# A minibinder at the edge of a DUF2147 domain

The target was a DUF2147 domain-containing protein from Sphingomonas, possibly a single domain of the full protein.

Target sequence: MFFMILGMMMQAAQPGSGALCDVGRAVLVDLPSTSAKNEYVETAPERSGLMKLCPQLRHGLPDGYAAANDDARARASQHYPTSAPPPPWAGIYTVDAPVMAADGQSATVAISWECSGPCGSDTVSRYIRATGGWRREGKPRVLRMY

Starting minibinder, 77 residues: NIEEEITKEMLKRAKELLEEYDEDFEILKVIPYKAPGLVGAYLVRIDGDEKILYIAKEDGRYTLHIVTPEEFEELFN

The two are predicted to dock like this:
């Protein structure tokens, strides 16, 4: 028994990390279009399972999205502001690490949207492997709304 | 009554989101369950599947949850 043989077997049985990051990229591309400069993606690895798994994705956010910072987080967490005027609106998408099906042909991804005021949702989407890459299949399942 | 208004708004937003996803949403009945923090619970049908929709309040924040009946029993048994 040689580590080189085990390494080759593990390498051949490890298609998922590149594929998981491809799913994550597809999720980011599918985020709603925005031009208002008040929508963010959570890129901190301690807060986003996707960004912990695939840190390179923080550099290719969709147009109109910026990486969340502490100011954005503070604004997005203001669900019942008492000040007048209220803080400026912010919304943050947080994508968890995708979970691959055993056959490698589909994955599920949890997506959280937190935003100022009574706003936001938690959903789960299913992605399938297709000719042009990963594609969302079916409707997001709504788990929670805020 | 503020909780009634919040509940109506949350149900409306849930219906709008589900309709955006082209899912039918129907409230079948009110579930008269009582628990700390539970504002209301409803048996619903979403795209042909029966689910429980409940609204909870924690630390001044209202959250609407959509769960299976089995998940609801696990949470509140």
């Amino acid at each position: 028994m040689f580590f080189m043989i085990l390494g080759m077997m593990m390498q051949a049985a490890q298609p998922g990390s590149g594929a998981l990051c491809d799913v994550g990229r597809a999720v980011l591309v599918d985020l709603p279009s925005t031009s208002a400069k008040n929508e963010y993606v959570e890129t901190a690895p301690e807060r986003s399972g996707l960004m912990k798994l695939c840190p390179q994705l923080r550099h290719g956010l969709p147009d109109g999205y910026a990486a969340a910072n502490d100011d954005a987080r503070a604004r997005a967490s203001q669900h019942y502001p008492t000040s007048a005027p209220p803080p400026p609106w912010a919304g943050i998408y947080t994508v968890d690490a995708p979970v691959m099906a055993a056959d490698g042909q589909s994955a599920t991804v949890a997506i959280s949207w937190e935003c100022s005021g009574p706003c936001g949702s938690d959903t789960v989407s299913r992605y399938i492997r297709a000719t042009g890459g990963w594609r969302r299949e079916g409707k997001p399942r709504v788990l929670r709304m805020y | 009554n503020i909780e009634e208004e919040i509940t109506k708004e949350m149900l409306k937003r849930a219906k709008e989101l589900l309709e955006e996803y082209d899912e039918d949403f129907e409230i079948l009945k009110v579930i008269p369950y009582k628990a700390p923090g539970l504002v209301g619970a409803y048996l619903v049908r979403i795209d042909g599947d029966e689910k429980i929709l409940y609204i909870a309040k924690e630390d001044g924040r209202y959250t609407l949850h959509i769960v299976t009946p089995e998940e609801f029993e696990e949470l509140f048994n």

The site centered on a target strand running from Arg141 to Met145, flanked by Lys139, Pro140 and Tyr146, with loops contributing His79, Tyr80 and Pro118. The binder paired its fourth strand with this target strand and laid its first helix alongside.

Every structure and binding outcome here came from computation, not experiment. Each mutant was compared with the parent sequence, the best design up to that point.

## 1. Ala14Ser

Ala14, in the binder's first helix, only grazed target Met145. With serine there, the mutant ranked lower. The grazing contact remained and binder Leu64 gained packing against Met145, but binder Leu18 lost target Val142. A hydroxyl may have been poorly suited to these nonpolar surroundings.

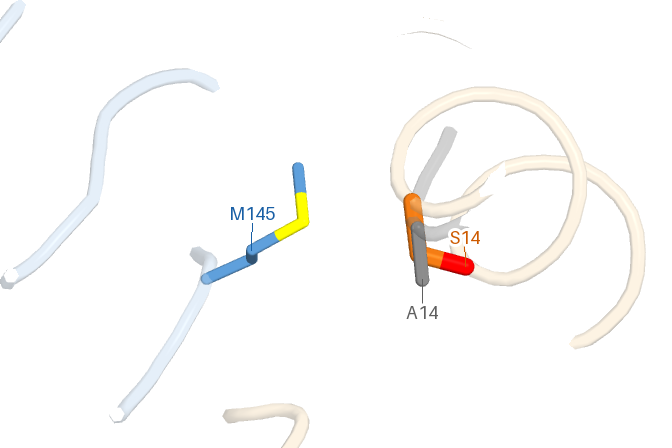
Ala14Ser beside target Met145, with the old side chain in gray, the new one in orange and target residues in blue. Each close-up shows one of several predicted models, with close polar atoms joined by dashes; a bond that most other predictions lack is treated as absent in the text.

## 2. Arg61Ala

Arg61, on the binder's fourth strand, hydrogen-bonded to target His79 and lay against His79, Tyr80 and Tyr146. Shortening it to alanine was predicted to diminish binding. Ala61 made no lasting contact, presumably lacking the reach to span this aromatic cluster.

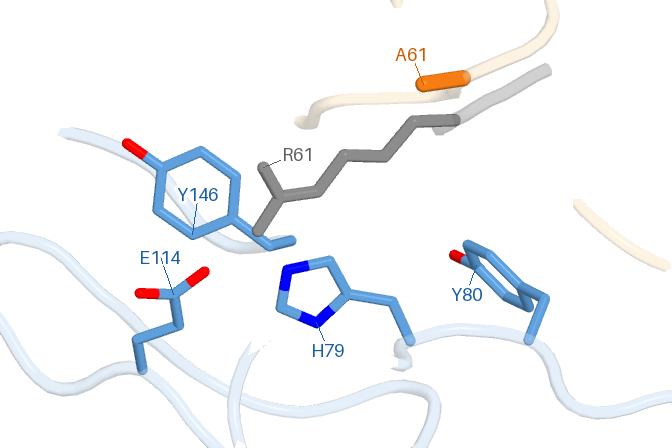
Arg61Ala with target His79, Tyr80, Glu114 and Tyr146.

## 3. His65Phe

Binder His65, on the same strand, rested against target Arg144. Predicted affinity fell when phenylalanine replaced it. The new ring still met Arg144, and binder Leu64 added packing on target Met145, so the contacts did not explain the decline.

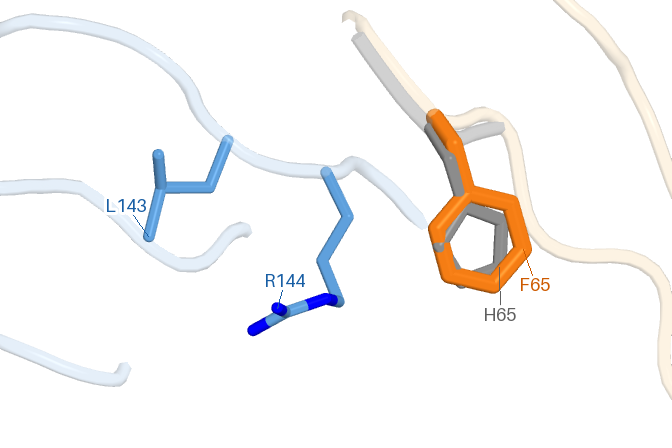
His65Phe with target Leu143 and Arg144.

## 4. Asp47Asn

Asp47, in a binder loop, formed a salt bridge with target Lys139. The asparagine mutant ranked far lower. Asn47 had no stable contact, and binder Asp22 and Glu23 also lost Lys139, although binder Tyr21 now touched it. Since asparagine is nearly aspartate's size, the negative charge probably held the lysine in place for several partners.

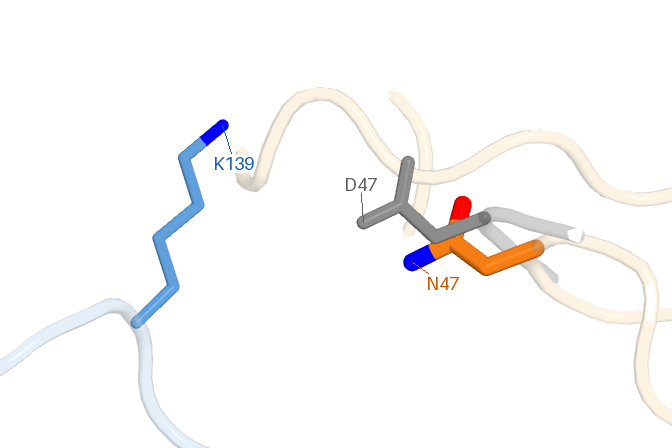
Asp47Asn with target Lys139.

## 5. Tyr21Arg

Tyr21, in the binder's first helix, covered target Pro140 and Val142. Arginine here was predicted to diminish binding sharply. It kept Pro140 and hydrogen-bonded to its backbone but lost Val142, while binder Ala14 gained packing on target Met145. A positive charge likely fitted badly on a nonpolar patch near target Lys139 and Arg141.

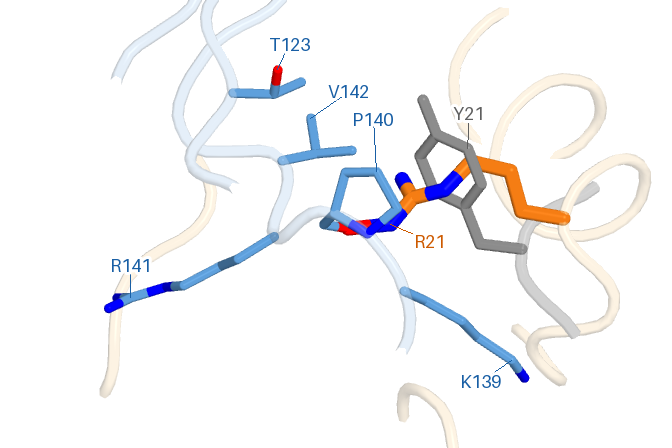
Tyr21Arg with target Thr123, Lys139, Pro140, Arg141 and Val142.

## 6. Lys51Glu

Lys51, on the binder's third strand, had no persistent contact with the target. With glutamate in its place, predicted affinity rose, and the mutant became the parent sequence. Glu51 formed a salt bridge with target Arg141. The gain could have come from that pairing or from removing a positive charge near the arginine.

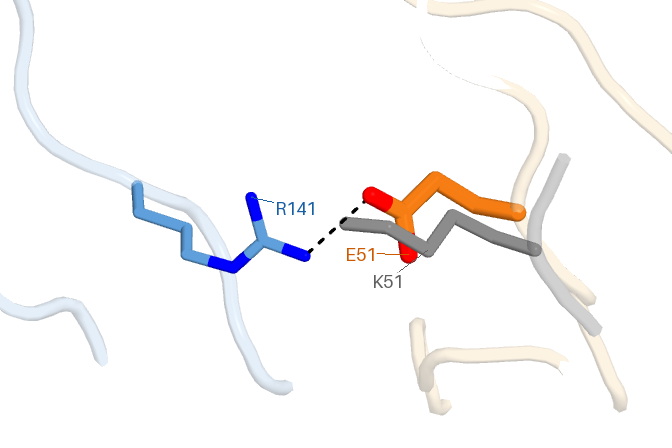
Lys51Glu with target Arg141.

## 7. Leu18His

Binder Leu18, in the first helix, leaned on target Val142. The histidine mutant ranked about level with the parent sequence and was not kept. His18 met the same valine, suggesting that this contact tolerated some polarity.

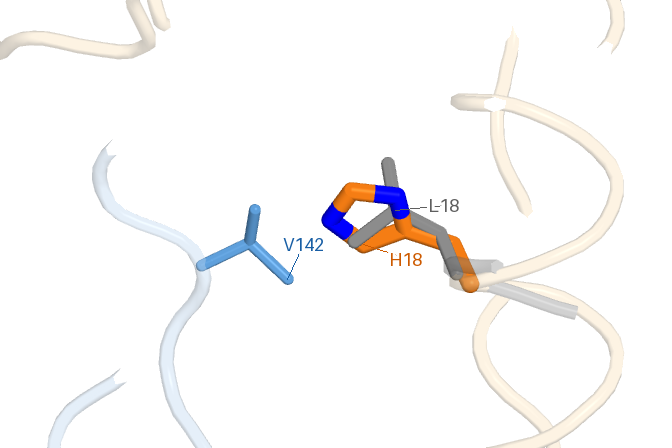
Leu18His with target Val142.

## 8. Thr63Ile

Thr63, on the binder's fourth strand, sat against target Arg144 and Tyr146. Isoleucine was predicted to boost binding, and the edit joined Lys51Glu in the parent sequence. Ile63 had the same two partners. It probably kept the branched shape that suits a strand while offering more nonpolar surface to the tyrosine ring and the arginine's carbon chain.

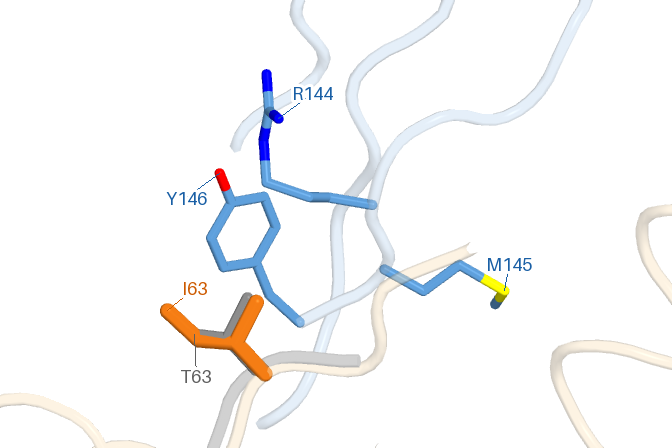
Thr63Ile with target Arg144, Met145 and Tyr146.

## 9. Tyr21Leu

Binder Tyr21, still lying over target Pro140 and Val142, was next changed to leucine. Predicted affinity held roughly steady, and tyrosine was retained. Leu21 touched only Pro140, while binder Ala14 gained packing on target Met145, and binder Asp22 and Asp47 on target Lys139. Both leucine and arginine lost Val142, so arginine's charge seemed the likelier cause of its penalty.

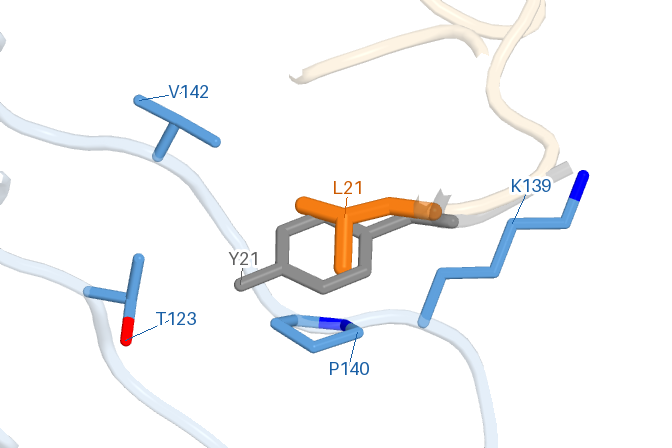
Tyr21Leu with target Thr123, Lys139, Pro140 and Val142.

## 10. Asp22Pro

Asp22, in the loop after the binder's first helix, used its backbone to hydrogen-bond with target Lys139. Proline lowered the ranking steeply. Pro22 made no steady contact, although binder Tyr21 and Asp47 gained packing on the lysine. Proline lacks an amide hydrogen and restricts the backbone, and either property could have disrupted the bond.

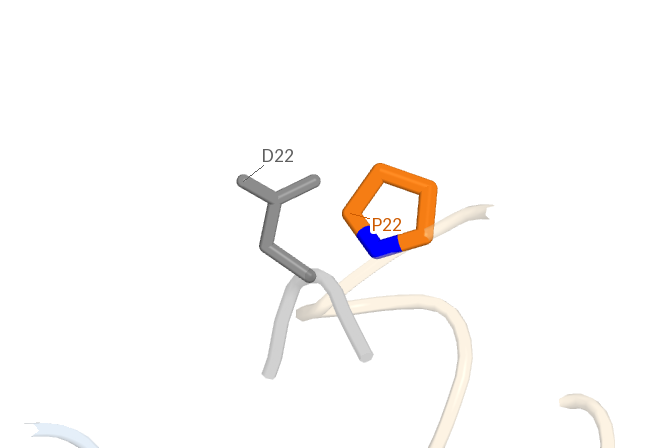
Asp22Pro, with the old binder laid onto the new pose and no target residue close enough to be drawn.

## 11. Arg13Trp

Arg13, in the binder's first helix, hydrogen-bonded to the backbones of target Pro118 and Tyr146 and lay against Met145. Predicted affinity fell a long way with tryptophan. Only the Met145 contact survived, and binder Arg61 lost target Tyr80. A bulky ring apparently could not replace arginine's multiple hydrogen-bond donors.

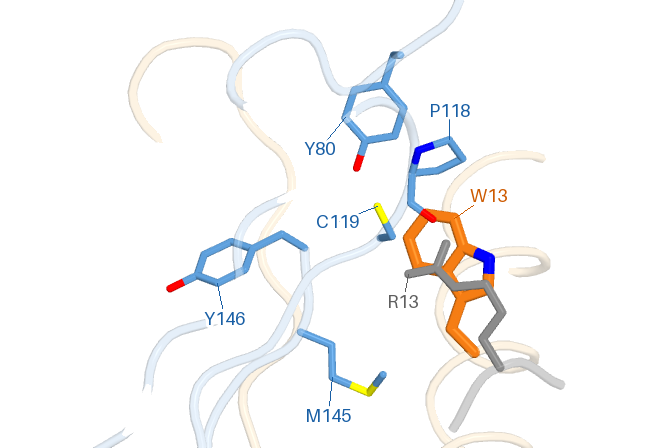
Arg13Trp with target Tyr80, Pro118, Cys119, Met145 and Tyr146.

## 12. His65Lys

Binder His65, the neighbor of target Arg144, was changed to lysine. This mutant ranked much lower. Lys65 still lay against Arg144, so repulsion between like charges was a plausible cause. Together with the phenylalanine result, this hinted that a compact, polar, largely neutral ring suited the position.

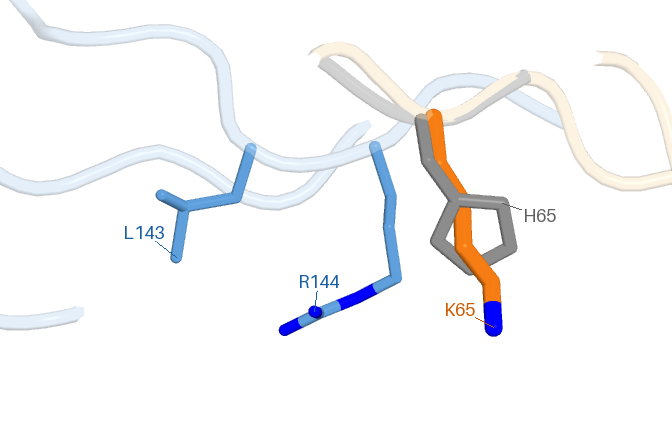
His65Lys with target Leu143 and Arg144.

## 13. Ile66Tyr

Binder Ile66, on the fourth strand, touched target Val142 and formed a backbone-to-backbone hydrogen bond with Leu143. Tyrosine was predicted to diminish binding severely. It kept both interactions and added packing on Leu143, while binder Tyr21 gained target Lys139 and binder Glu51 lost its salt bridge. The larger ring may have crowded the strand pairing.

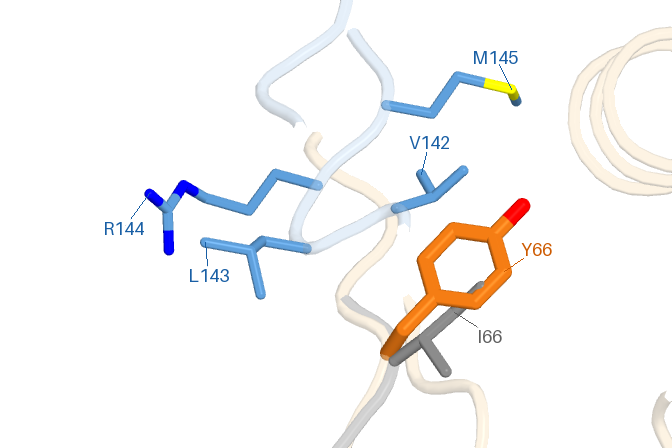
Ile66Tyr with target Val142, Leu143, Arg144 and Met145.

## 14. Glu51Tyr

Binder Glu51, salt-bridged to target Arg141, was replaced by tyrosine. The ranking was essentially unchanged, and glutamate stayed. Tyr51 merely brushed Arg141. The salt bridge therefore appeared dispensable, and the earlier gain probably owed more to removing lysine.

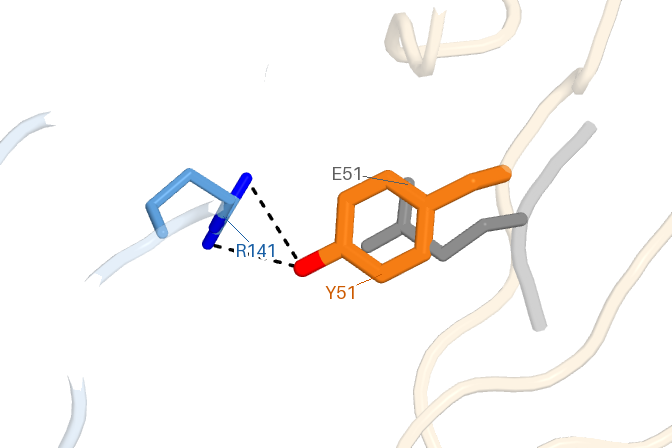
Glu51Tyr with target Arg141.

## 15. Arg13Asn

Binder Arg13, with its hydrogen bonds to the backbones of target Pro118 and Tyr146, was changed to asparagine. Predicted affinity fell. Asn13 made only glancing contact with Pro118 and Met145. Though polar, it was probably too short to make the bonds that tryptophan had also lost.

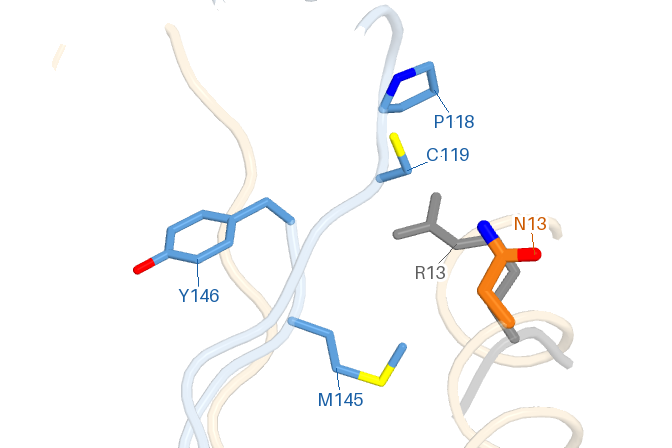
Arg13Asn with target Pro118, Cys119, Met145 and Tyr146.

## 16. Met10Leu

Met10, in the binder's first helix, nestled against target Tyr146. Leucine was predicted to leave binding about the same and was not carried forward. It preserved the contact, suggesting that either nonpolar side chain could serve.

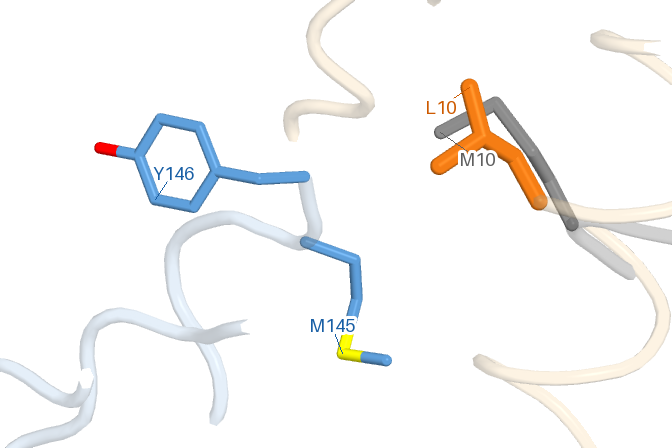
Met10Leu with target Met145 and Tyr146.

## 17. Glu23Tyr

Glu23, in the loop after the binder's first helix, lay against target Lys139. The tyrosine mutant ranked higher and became the parent sequence. Tyr23 packed against both Lys139 and Pro140 and hydrogen-bonded to their backbones, while binder Met10 and Ala14 gained packing on target Met145. Tyrosine likely suited this loop by combining a broad ring with a hydrogen-bonding hydroxyl.

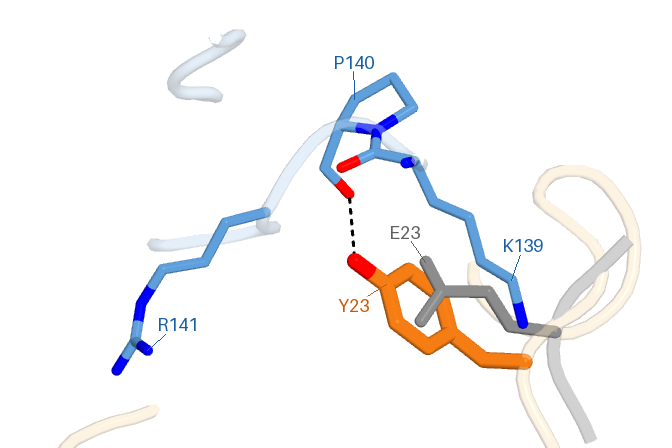
Glu23Tyr with target Lys139, Pro140 and Arg141.

## The resulting design

The best design carried Glu23Tyr + Lys51Glu + Thr63Ile. It ranked far higher than the starting minibinder, and its interface was predicted with confidence.

Final sequence: NIEEEITKEMLKRAKELLEEYDYDFEILKVIPYKAPGLVGAYLVRIDGDEEILYIAKEDGRYILHIVTPEEFEELFN

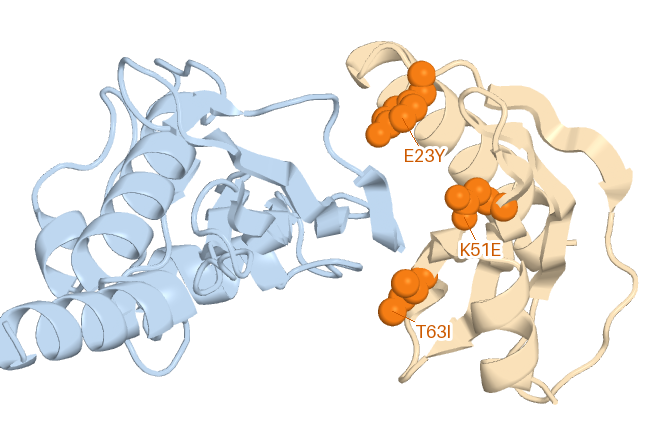
The final complex, with the target in pale blue, the binder in pale orange and side chains that differ from the start as orange spheres.

## What the target asked of a binder

The predictions favored a binder strand paired through the backbones of Leu64 and Ile66 with target Met145 and Leu143. Along that strand they preferred a far-reaching arginine at 61, isoleucine at 63 and 66, and histidine at 65. In the helix, they favored arginine at 13 for its bonds to the target backbone, alanine over serine at 14, and an uncharged, hydrophobic side chain at 21. Binder position 10 tolerated leucine, and 18 tolerated histidine.

Around target Lys139 and Pro140, the predictions favored a negative charge at binder position 47, a backbone able to hydrogen-bond at 22 and tyrosine at 23. They disfavored proline at 22, a bulky ring at 13 or 66, and positive charge at 21, 51 or 65, close to the target's own Lys139, Arg141 and Arg144.